A chemical puzzle in antibody design: small side chains, mixed charges and one bacterial enzyme

Some protein surfaces offer a binder one deep greasy pocket. This one does not. Its helices present small or modest nonpolar side chains, Ala57, Leu60 and Ala61, right beside the acids Glu63 and Asp64. A short step away the charge flips, with Lys69 and Arg76 on helices and Arg85 on a strand. A binder has to cover the greasy parts while putting the right charge in the right place, and the two jobs sit almost on top of each other.

The target is an antibiotic biosynthesis monooxygenase from the Terrabacteria group, and the binder is an antibody Fv, a heavy and a light variable domain. All the structures and binding outcomes here come from computation; none was measured in a laboratory.

Target sequence: MMVLARIRQGDEEQFEAAYAEVTAKVAGTPGHIRDELLRPTADDDRYILLSEWENTAAFLAWEDAPIHKQTTTPLRPYWAGAVERNIHEVAYSLKEI

Starting binder, heavy then light: VH: EVQLVESGGGLVQPGGSLRLSCAASGFTSSLYSYHWVRQAPGKGLEWLGEIWVNNSVTDYADSVKGRFTISADTSKNTAYLQMNSLRAEDTAVYYCARTEYSYETGRRSYWGQGTLVTVSS VL: DIQMTQSPSSLSASVGDRVTITCRASQDIYTLLAWYQQKPGKAPKLLIYSASRLESGVPSRFSGSGSGTDFTLTISSLQPEDFATYYCQQSDDYPRTFGQGTKVEIK

Folding the sequences together gives this model.
Amino acid sequence: MMVLARIRQGDEEQFEAAYAEVTAKVAGTPGHIRDELLRPTADDDRYILLSEWENTAAFLAWEDAPIHKQTTTPLRPYWAGAVERNIHEVAYSLKEI
Amino acid sequence: EVQLVESGGGLVQPGGSLRLSCAASGFTSSLYSYHWVRQAPGKGLEWLGEIWVNNSVTDYADSVKGRFTISADTSKNTAYLQMNSLRAEDTAVYYCARTEYSYETGRRSYWGQGTLVTVSS
Amino acid sequence: DIQMTQSPSSLSASVGDRVTITCRASQDIYTLLAWYQQKPGKAPKLLIYSASRLESGVPSRFSGSGSGTDFTLTISSLQPEDFATYYCQQSDDYPRTFGQGTKVEIK
């Protein structure tokens, strides 16, 4: 799962701190694998919130559950406009060693 | 092949009680929730509440909180709606719905055909 | 509670028409919006969840879009079986709430 979002100018450090707290609460959820936050570079102005799950159903169940709103609400004040949400399946993964 | 069948509807006087059942068959997922939704004659849909069967967490609409209780019996594959202190405005068709999560199908939503509850003196 | 307001309340259209229905939430609901179709005497049928994801078996002429507070259901070419009432529902917060419905009738 991937969320692409612009963050309010000047709030980047606070947003990244809030993200770390949110991902700590998600860790251990059945089917959750890991989360990553990608900062924009010169080619784009959006952060990418990557969330990796064993399957789409595990993610959708968490997203539909009461804990989702409670867990993710701290991030919403930081959005600068509409967000884009996408779900993809991993088609290929190369692991070293 | 999968089915939800509501039962227990009927005529009841104001202040009375009624228990609706939602019998599920043909489902194989271990992760799912039940919803109850009603529709008064000629009116729109009203969500009443939900139970997540894995942890028994429930939530209710304000219009029924304190009067209605949702429960589930996993050994019977059945959800229940206990309705107490019934009022004329509770007259509606009551639907049960089930949202299921599985690797094979992802997220699927299923609905019963509804059962009519009439609250009339 | 989050209020969901649909527009229009009803519309008349001909087979083949493009139909657009909107739904507005009283607060930000992210992308957690569903669209249901209901025919008289029948249970609702889920068409779209998460604003834009089609439920299995739903024809591709149905599409959804939006995030935040404003959402749209589009039927690209209306078919005879599409005359029904359509409801949006938010699933961001409890209680879940439906819009008041949009009736699509034959012109």

Residues are numbered sequentially along each chain, so the numbers may differ from standard antibody schemes. In the starting model, the heavy chain covers the Leu60, Ala61 and Asp64 side with Trp52, Tyr101 and Arg107. The light chain reaches the basic side, where Asp92 and Asp93 pair with Lys69, and Asp92 also pairs with Arg76.

Could light Tyr94Trp, a change in the third light-chain loop, give the target a stronger partner than the starting design? No, the prediction is an equivalent one. Tyr94 lies against the target's Pro66, and Trp94 does the same. Both are flat aromatic side chains that suit a proline, which probably explains why the swap changes so little. The starting design remains the current lead.

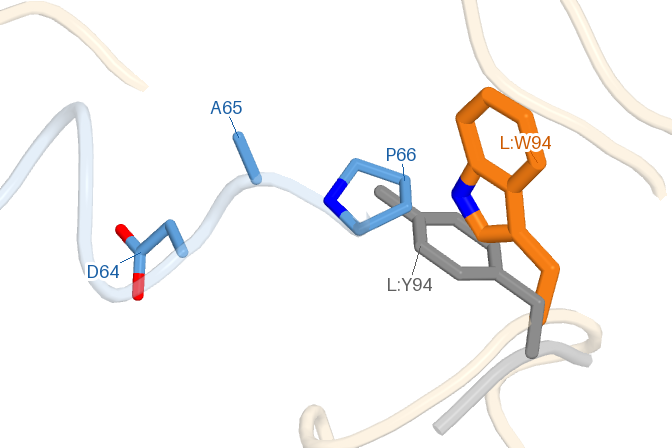
Light Tyr94Trp beside the target's Asp64, Ala65 and Pro66, with the old side chain in gray, the new one in orange and the target's residues in blue. In every panel, a dashed line is a polar contact in that particular model; the text goes by what most predictions agree on, which may be fewer bonds.

Would ordering light Arg53Ala give a better binder than the current lead? No, an equivalent binder is expected. Arg53, in the second light-chain loop, rests on the target's Ile87. Alanine is too short to keep a steady contact there, yet the prediction holds level. The likely reading is that this contact contributes little, as a charged side chain is not a natural match for isoleucine. The lead stays as it was.

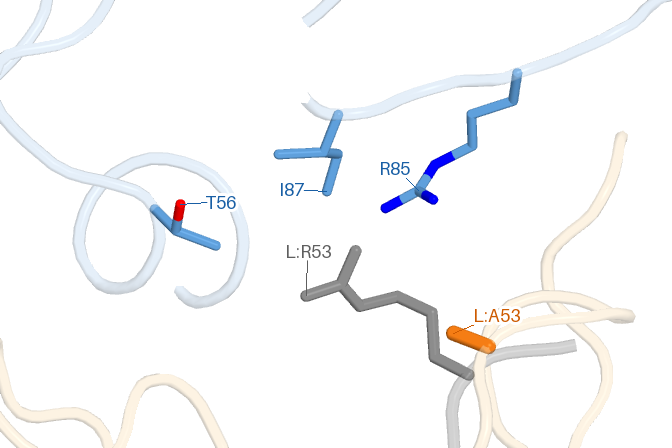
Light Arg53Ala, with the target's Thr56, Arg85 and Ile87.

Would heavy Tyr103Trp together with light Asp93His be considered an affinity-maturing change? No, the pair is predicted to erode affinity. In the lead, heavy Tyr103 touches the target's Asn55, while light Asp93 forms a salt bridge with Lys69. The model doesn't settle on a dependable placement for the variant, so its new contacts can't be read. Losing an acid opposite Lys69 is a plausible cause, but the two changes came together and neither can be blamed alone. The lead is unchanged.

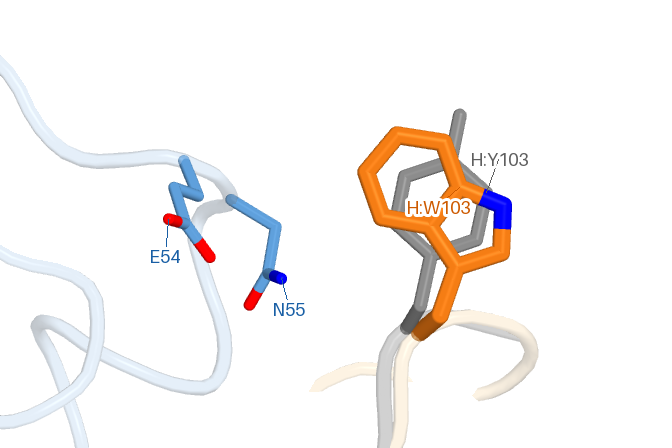
Heavy Tyr103Trp near the target's Glu54 and Asn55.

How would light Ile29Pro change the interaction with the target? It is predicted to strengthen it. Ile29, in the first light-chain loop, only grazes the target's Arg76, and Pro29 has no steady contact at all. Next door, Tyr30 gains packing against Arg76. Elsewhere the light chain gives things up: Thr31 no longer packs on Arg85, Ser67 loses a hydrogen bond to the backbone of Val83, and Asp92 stops packing on Lys69 while keeping its salt bridge. On balance the contacts don't explain the gain. Pro29 is carried forward in the new current lead.

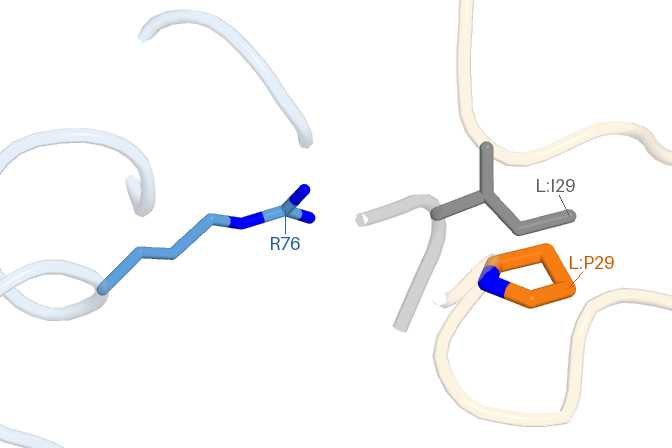
Light Ile29Pro beside the target's Arg76.

Do heavy Ser102Asp, light Thr31Phe and light Asp93Ser together bring about stronger binding than that of the current lead? No; predicted binding matches it. Heavy residue 102 makes only a glancing approach to the target's Ala57 before and after. Light Phe31 packs on Val83 and Arg85, where Thr31 had barely reached Arg85. Light Ser93 swaps the salt bridge with Lys69 for a hydrogen bond. A greasy gain and an electrostatic loss may offset each other, though the trial can't separate them. None of the three is kept.

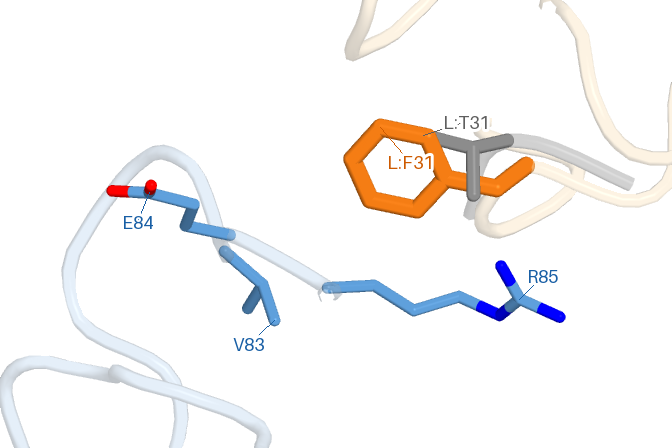
Light Thr31Phe with the target's Val83, Glu84 and Arg85.

Would the light Asp92Asn variant hurt the binder's grip on the target? Yes, it is expected to weaken binding. Asp92, in the third light-chain loop, holds salt bridges with both Lys69 and Arg76. Asn92 is close in size but carries no charge, and it keeps only a hydrogen bond to Arg76. Because this is a single change, the inference is fairly clean: between two basic target residues, the negative charge itself seems to matter. Asp92 stays in the lead.

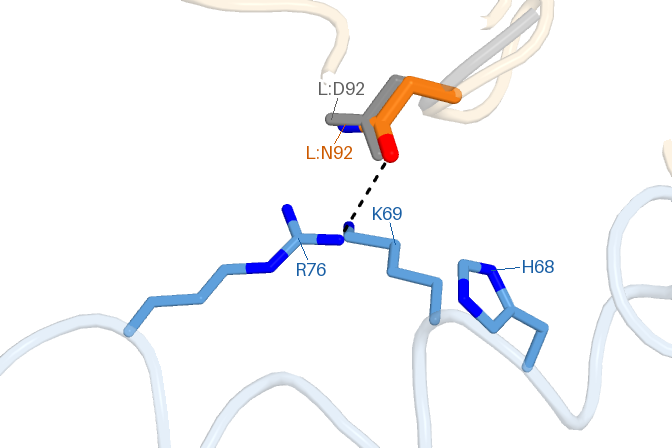
Light Asp92Asn with the target's His68, Lys69 and Arg76.

Now take three light-chain changes at once, Thr31Phe, Leu32Phe and Tyr94Trp. Do they give the target a stronger partner than the current lead? Yes, a stronger partner is predicted. Phe31 packs on Arg85, which Thr31 hardly reached. Phe32 keeps Leu32's contact with Glu63 and adds His68. Trp94 spreads from Pro66 to Ala65 and Lys69 as well, and the backbone of Asp92 gains a hydrogen bond to Lys69. One drawback appears, as light Arg53 now sits near Arg85, positive beside positive. Wider aromatic coverage probably helps, but the credit belongs to the trio. All three join Pro29 in the new lead.

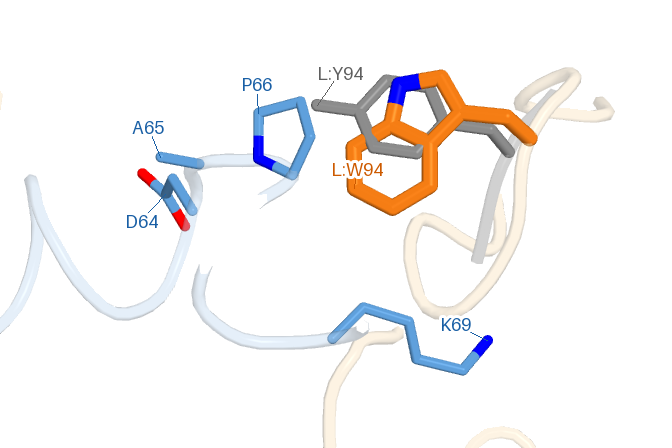
Light Tyr94Trp against the target's Asp64, Ala65, Pro66 and Lys69.

Would ordering heavy Trp52Ile, heavy Tyr101Asn and light Arg53Phe give a better binder than the current lead? No, a far worse binder is predicted. Heavy Trp52 covers Asp64, Ala65 and Pro66, while heavy Tyr101 packs on Leu60, Ala61 and Asp64 and hydrogen-bonds to Asp64. Light Arg53 touches Ile87 but crowds Arg85. The variant has no trustworthy modelled interface to inspect. Removing two heavy-chain aromatics at once is a likely cause, though the three effects can't be pulled apart. The lead stands.

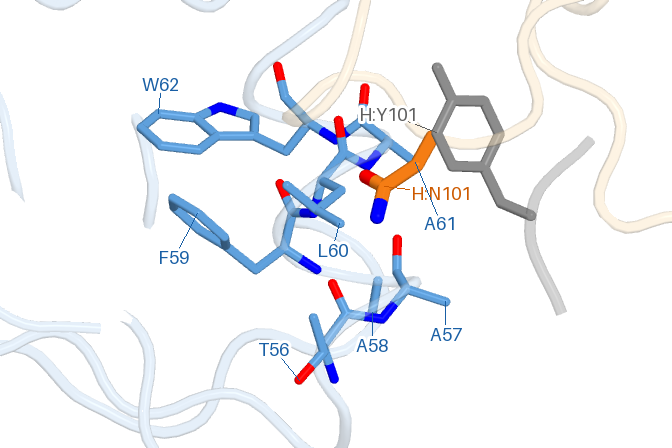
Heavy Tyr101Asn laid onto the earlier design's pose, near the target's Thr56, Ala57, Ala58, Phe59, Leu60, Ala61 and Trp62.

Would heavy Tyr103Gly with heavy Thr105Ser, both in the third heavy-chain loop, be considered an affinity-maturing change? Yes, the pair is predicted to mature affinity. Tyr103 packs on the target's Asn55, and Gly103 gives that contact up. Ser105 comes lightly near Thr56 and Leu60, where Thr105 had no steady contact. Meanwhile the unchanged Tyr101 gains packing on Ala57. One possible reason is that shedding the bulky Tyr103 lets the loop settle better, but the pair can't show which change matters. Gly103 and Ser105 are both carried forward.

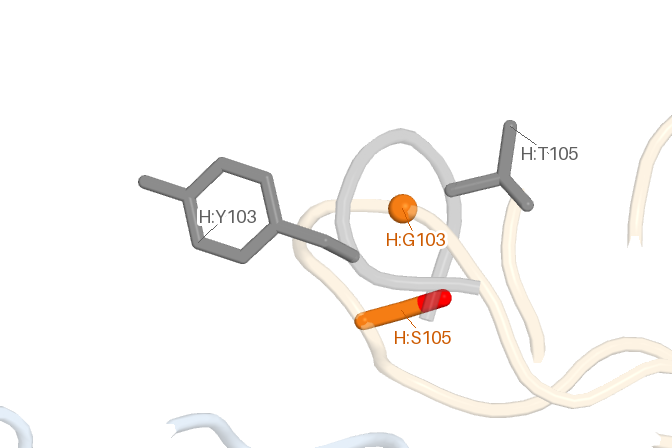
Heavy Tyr103Gly and Thr105Ser, with the old binder laid onto the new pose and no target residue close enough to be drawn.

How would heavy Ser105Thr, heavy Gly106Phe and light Arg53Gln change the interaction with the target? Together they are expected to weaken it severely. Thr105 loses the light approach to Thr56 and Leu60. Phe106 packs on Thr56, whereas Gly106 had only brushed Thr56, Ala57 and Leu60. Gln53 removes the awkward positive charge near Arg85 but finds no steady contact of its own. Elsewhere, light Tyr30 loses its packing on Trp79 and light Ser50 its hydrogen bond to Arg85. A large side chain at heavy 106 may be too much for this crowded spot, but the trial doesn't isolate it. All three are dropped.

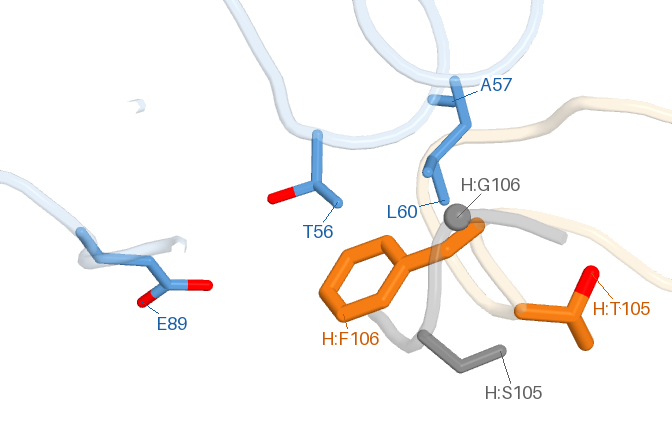
Heavy Ser105Thr and Gly106Phe with the target's Thr56, Ala57, Leu60 and Glu89.

Do heavy Ser33Lys, light Pro29Ile and light Tyr49Asp bring about stronger binding than that of the current lead? Yes, stronger binding is predicted. Heavy Lys33, in the first heavy-chain loop, comes loosely near Asp64, an opposite charge that Ser33 did not engage. Light position 29 has no steady contact either way, and light Asp49 gives up only Tyr49's faint touch on Leu60. Light Tyr30 gains packing on Val83, while heavy Trp52 lets go of Pro66. The attraction between Lys33 and Asp64 may contribute, but the three changes share the result. All are carried forward, which returns light position 29 to its original isoleucine.

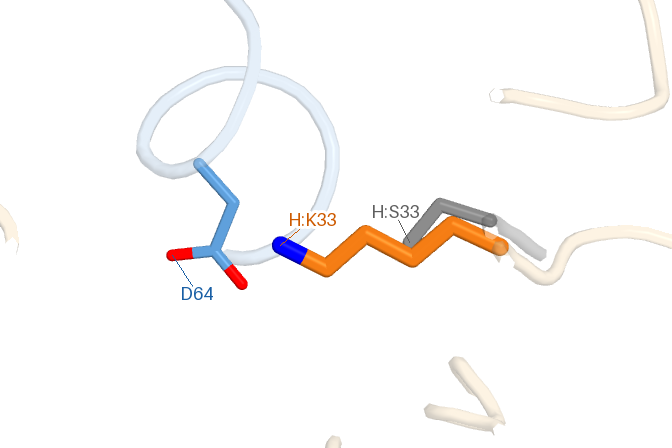
Heavy Ser33Lys near the target's Asp64.

Would a variant with heavy Tyr101Lys, heavy Gly106Trp and light Phe31Ile hurt the binder's grip on the target? Yes, it is predicted to weaken binding drastically. The changes strike Tyr101, with its packing on Leu60, Ala61 and Asp64 and its hydrogen bond to Asp64; Gly106, in light contact with Thr56, Ala57 and Leu60; and Phe31, which packs on Val83 and Arg85. No reliable picture of the altered interface emerges. Losing two aromatics while adding bulk at Gly106 is a reasonable suspect, with the shares unknown. The lead holds.

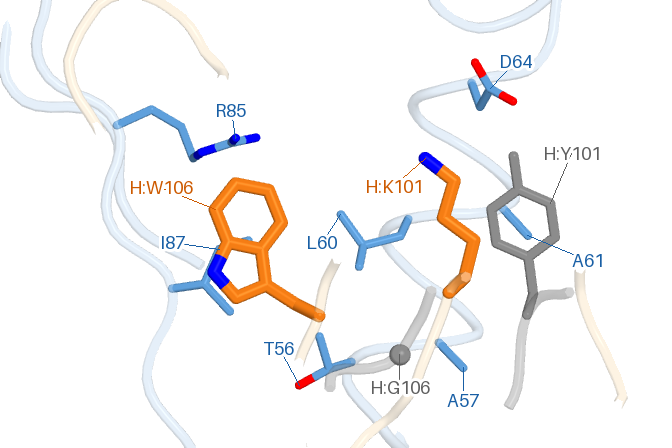
Heavy Tyr101Lys and Gly106Trp with the target's Thr56, Ala57, Leu60, Ala61, Asp64, Arg85 and Ile87.

Does light Tyr30Arg, made alone, give the target a stronger partner than the current lead? No, a far weaker one is predicted. Tyr30 packs on Arg76, Trp79 and Val83. Arg30 still lies against Arg76 but now sets positive charge beside positive charge, and the contacts with Trp79 and Val83 are gone. Light Asp93 also loses its salt bridge with Lys69, keeping only packing. Some contacts appear elsewhere, including heavy Arg107 packing on Asp64, but they don't rescue the prediction. Charge repulsion plus the lost aromatic is the likely reason. Tyr30 stays.

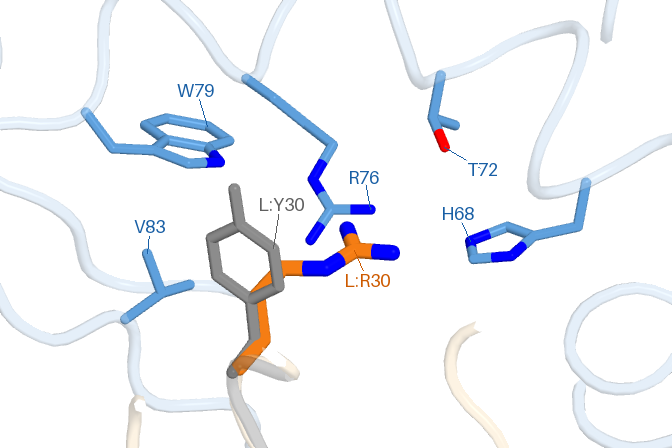
Light Tyr30Arg among the target's His68, Thr72, Arg76, Trp79 and Val83.

Would ordering heavy Tyr101Gly by itself give a better binder than the current lead? No, a far worse binder is expected. Glycine has no side chain to replace the packing on Leu60, Ala61 and Asp64, or the hydrogen bond to Asp64. The variant's own pose is too uncertain to read, but with only one change made, the drop can be tied to this position. Tyr101 appears to be a pillar of the modelled interface, and it stays.

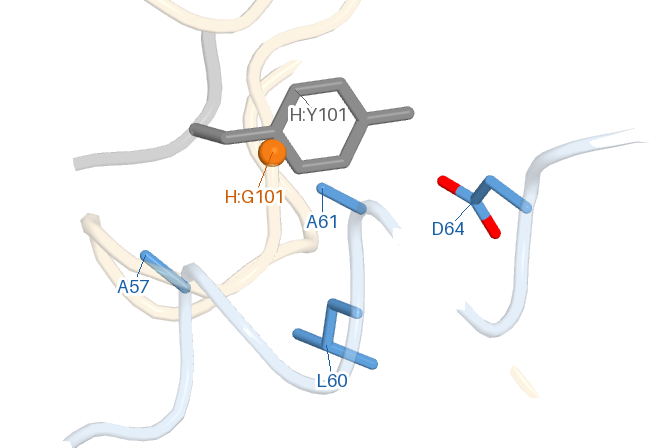
Heavy Tyr101Gly laid onto the earlier design's pose, beside the target's Ala57, Leu60, Ala61 and Asp64.

Would heavy Val57Ile, heavy Ser105Tyr and light Ser50Asn together be considered an affinity-maturing change? No, they are predicted to erode affinity. Heavy Ile57 makes the same faint contact with Pro66 as Val57. Heavy Tyr105 loses the light approach to Thr56 and Leu60. Light Asn50 packs on Arg85 but no longer forms Ser50's hydrogen bond to it. Light Arg53 does move away from Arg85, yet that relief isn't enough. The lost hydrogen bond may be part of the cause, though the combination leaves this open. Nothing is carried forward.

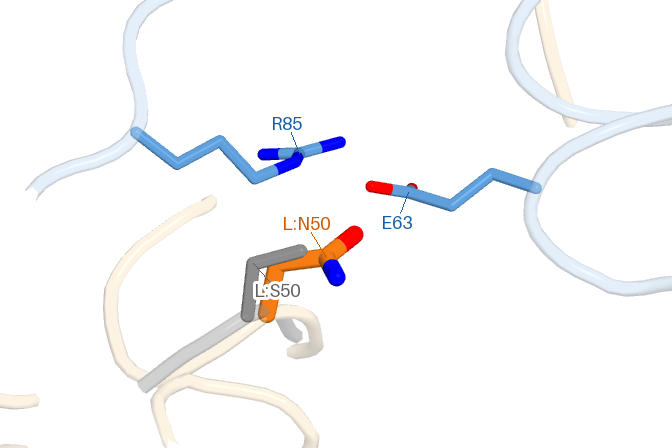
Light Ser50Asn with the target's Glu63 and Arg85.

How would heavy Arg107Glu, light Phe31Asn and light Trp94Tyr change the interaction with the target? They are expected to weaken it greatly. Heavy Arg107 packs on Leu60 and forms a salt bridge with Asp64; light Phe31 covers Val83 and Arg85; light Trp94 spans Ala65, Pro66 and Lys69. The variant's contacts can't be modelled with confidence. Glutamate can't form a salt bridge with an aspartate, so reversing the charge at 107 is a likely contributor, but not a proven sole cause. The lead remains.

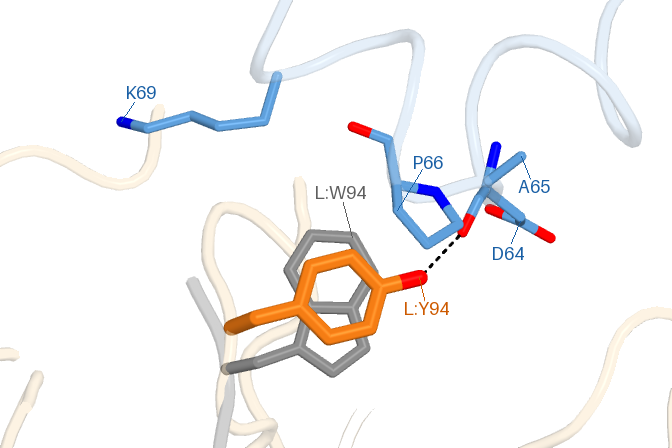
Light Trp94Tyr with the target's Asp64, Ala65, Pro66 and Lys69.

Do heavy Trp52Leu and heavy Ser105Trp bring about stronger binding than that of the current lead? No, predicted binding weakens sharply. Trp52 packs on Ala61, Asp64 and Ala65, and Ser105 sits lightly near Thr56 and Leu60. The variant yields no dependable contacts to compare. Leucine is greasy but smaller and not aromatic, so it may cover less of this surface, while tryptophan at 105 brings much more bulk. Which of the two does the damage is unresolved, and neither is kept.

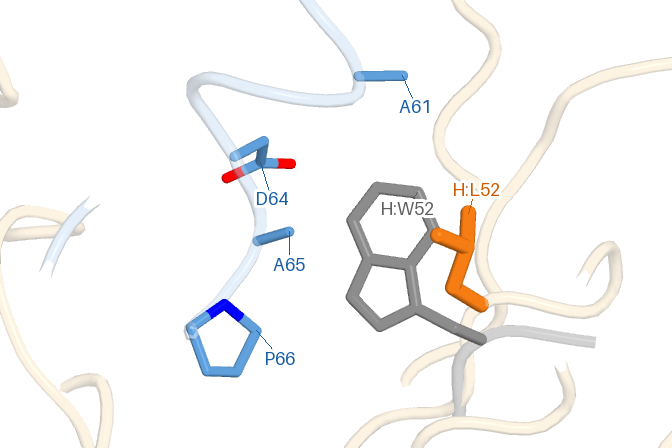
Heavy Trp52Leu near the target's Ala61, Asp64, Ala65 and Pro66.

The best design overall is therefore the lead that emerged with heavy Lys33, light Ile29 and light Asp49. Compared with the start, it carries heavy Ser33Lys, Tyr103Gly and Thr105Ser, and light Thr31Phe, Leu32Phe, Tyr49Asp and Tyr94Trp. It is predicted to bind far better than the starting design, with a confidently modelled interface.

Final binder, heavy then light: VH: EVQLVESGGGLVQPGGSLRLSCAASGFTSSLYKYHWVRQAPGKGLEWLGEIWVNNSVTDYADSVKGRFTISADTSKNTAYLQMNSLRAEDTAVYYCARTEYSGESGRRSYWGQGTLVTVSS VL: DIQMTQSPSSLSASVGDRVTITCRASQDIYFFLAWYQQKPGKAPKLLIDSASRLESGVPSRFSGSGSGTDFTLTISSLQPEDFATYYCQQSDDWPRTFGQGTKVEIK

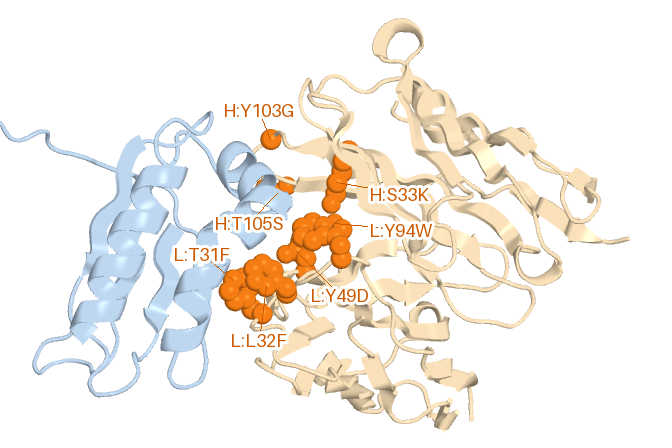
The whole final complex, with the target in pale blue, the binder in pale orange and the side chains that differ from the start as orange spheres.

What does this target want from a binder? The predictions favor aromatic side chains over its small nonpolar patches, with charges placed opposite their partners. The clearest evidence comes from single changes. Heavy Tyr101 should stay, since glycine there is predicted to be very costly, and asparagine and lysine appear only in combinations that fail badly. Light Tyr30 should also stay aromatic, with no positive charge placed beside Arg76. Light Asp92 should keep its negative charge between Lys69 and Arg76.

Other lessons are softer because the changes came in groups. Heavy Trp52 looks worth keeping, as both isoleucine and leucine belong to heavily losing sets. Phenylalanine suits light 31 and 32 in the final design, though at 31 it also appeared in a set that made no difference. Tryptophan at light 94 is acceptable, but alone it is no better than tyrosine. Heavy Arg107 fits opposite Asp64, and an acid there looks risky. Light 93 is less strict: aspartate pairs with Lys69, yet serine appeared in a set that held level.

In the third heavy-chain loop, the predictions favor staying small, with Gly103, Ser105 and Gly106; bulkier residues at 105 and 106 appear only in losing combinations. Light Ser50 is best left to its hydrogen bond with Arg85. Light Arg53 seems dispensable, since alanine was neutral in the starting design, but its replacements in later sets came with losses. Light position 29 offers no simple rule, as proline helped alone and isoleucine returned within a winning set. The broad advice is to keep the aromatic anchors, match each charge to its opposite, and avoid adding bulk where the loop already sits close to the helix.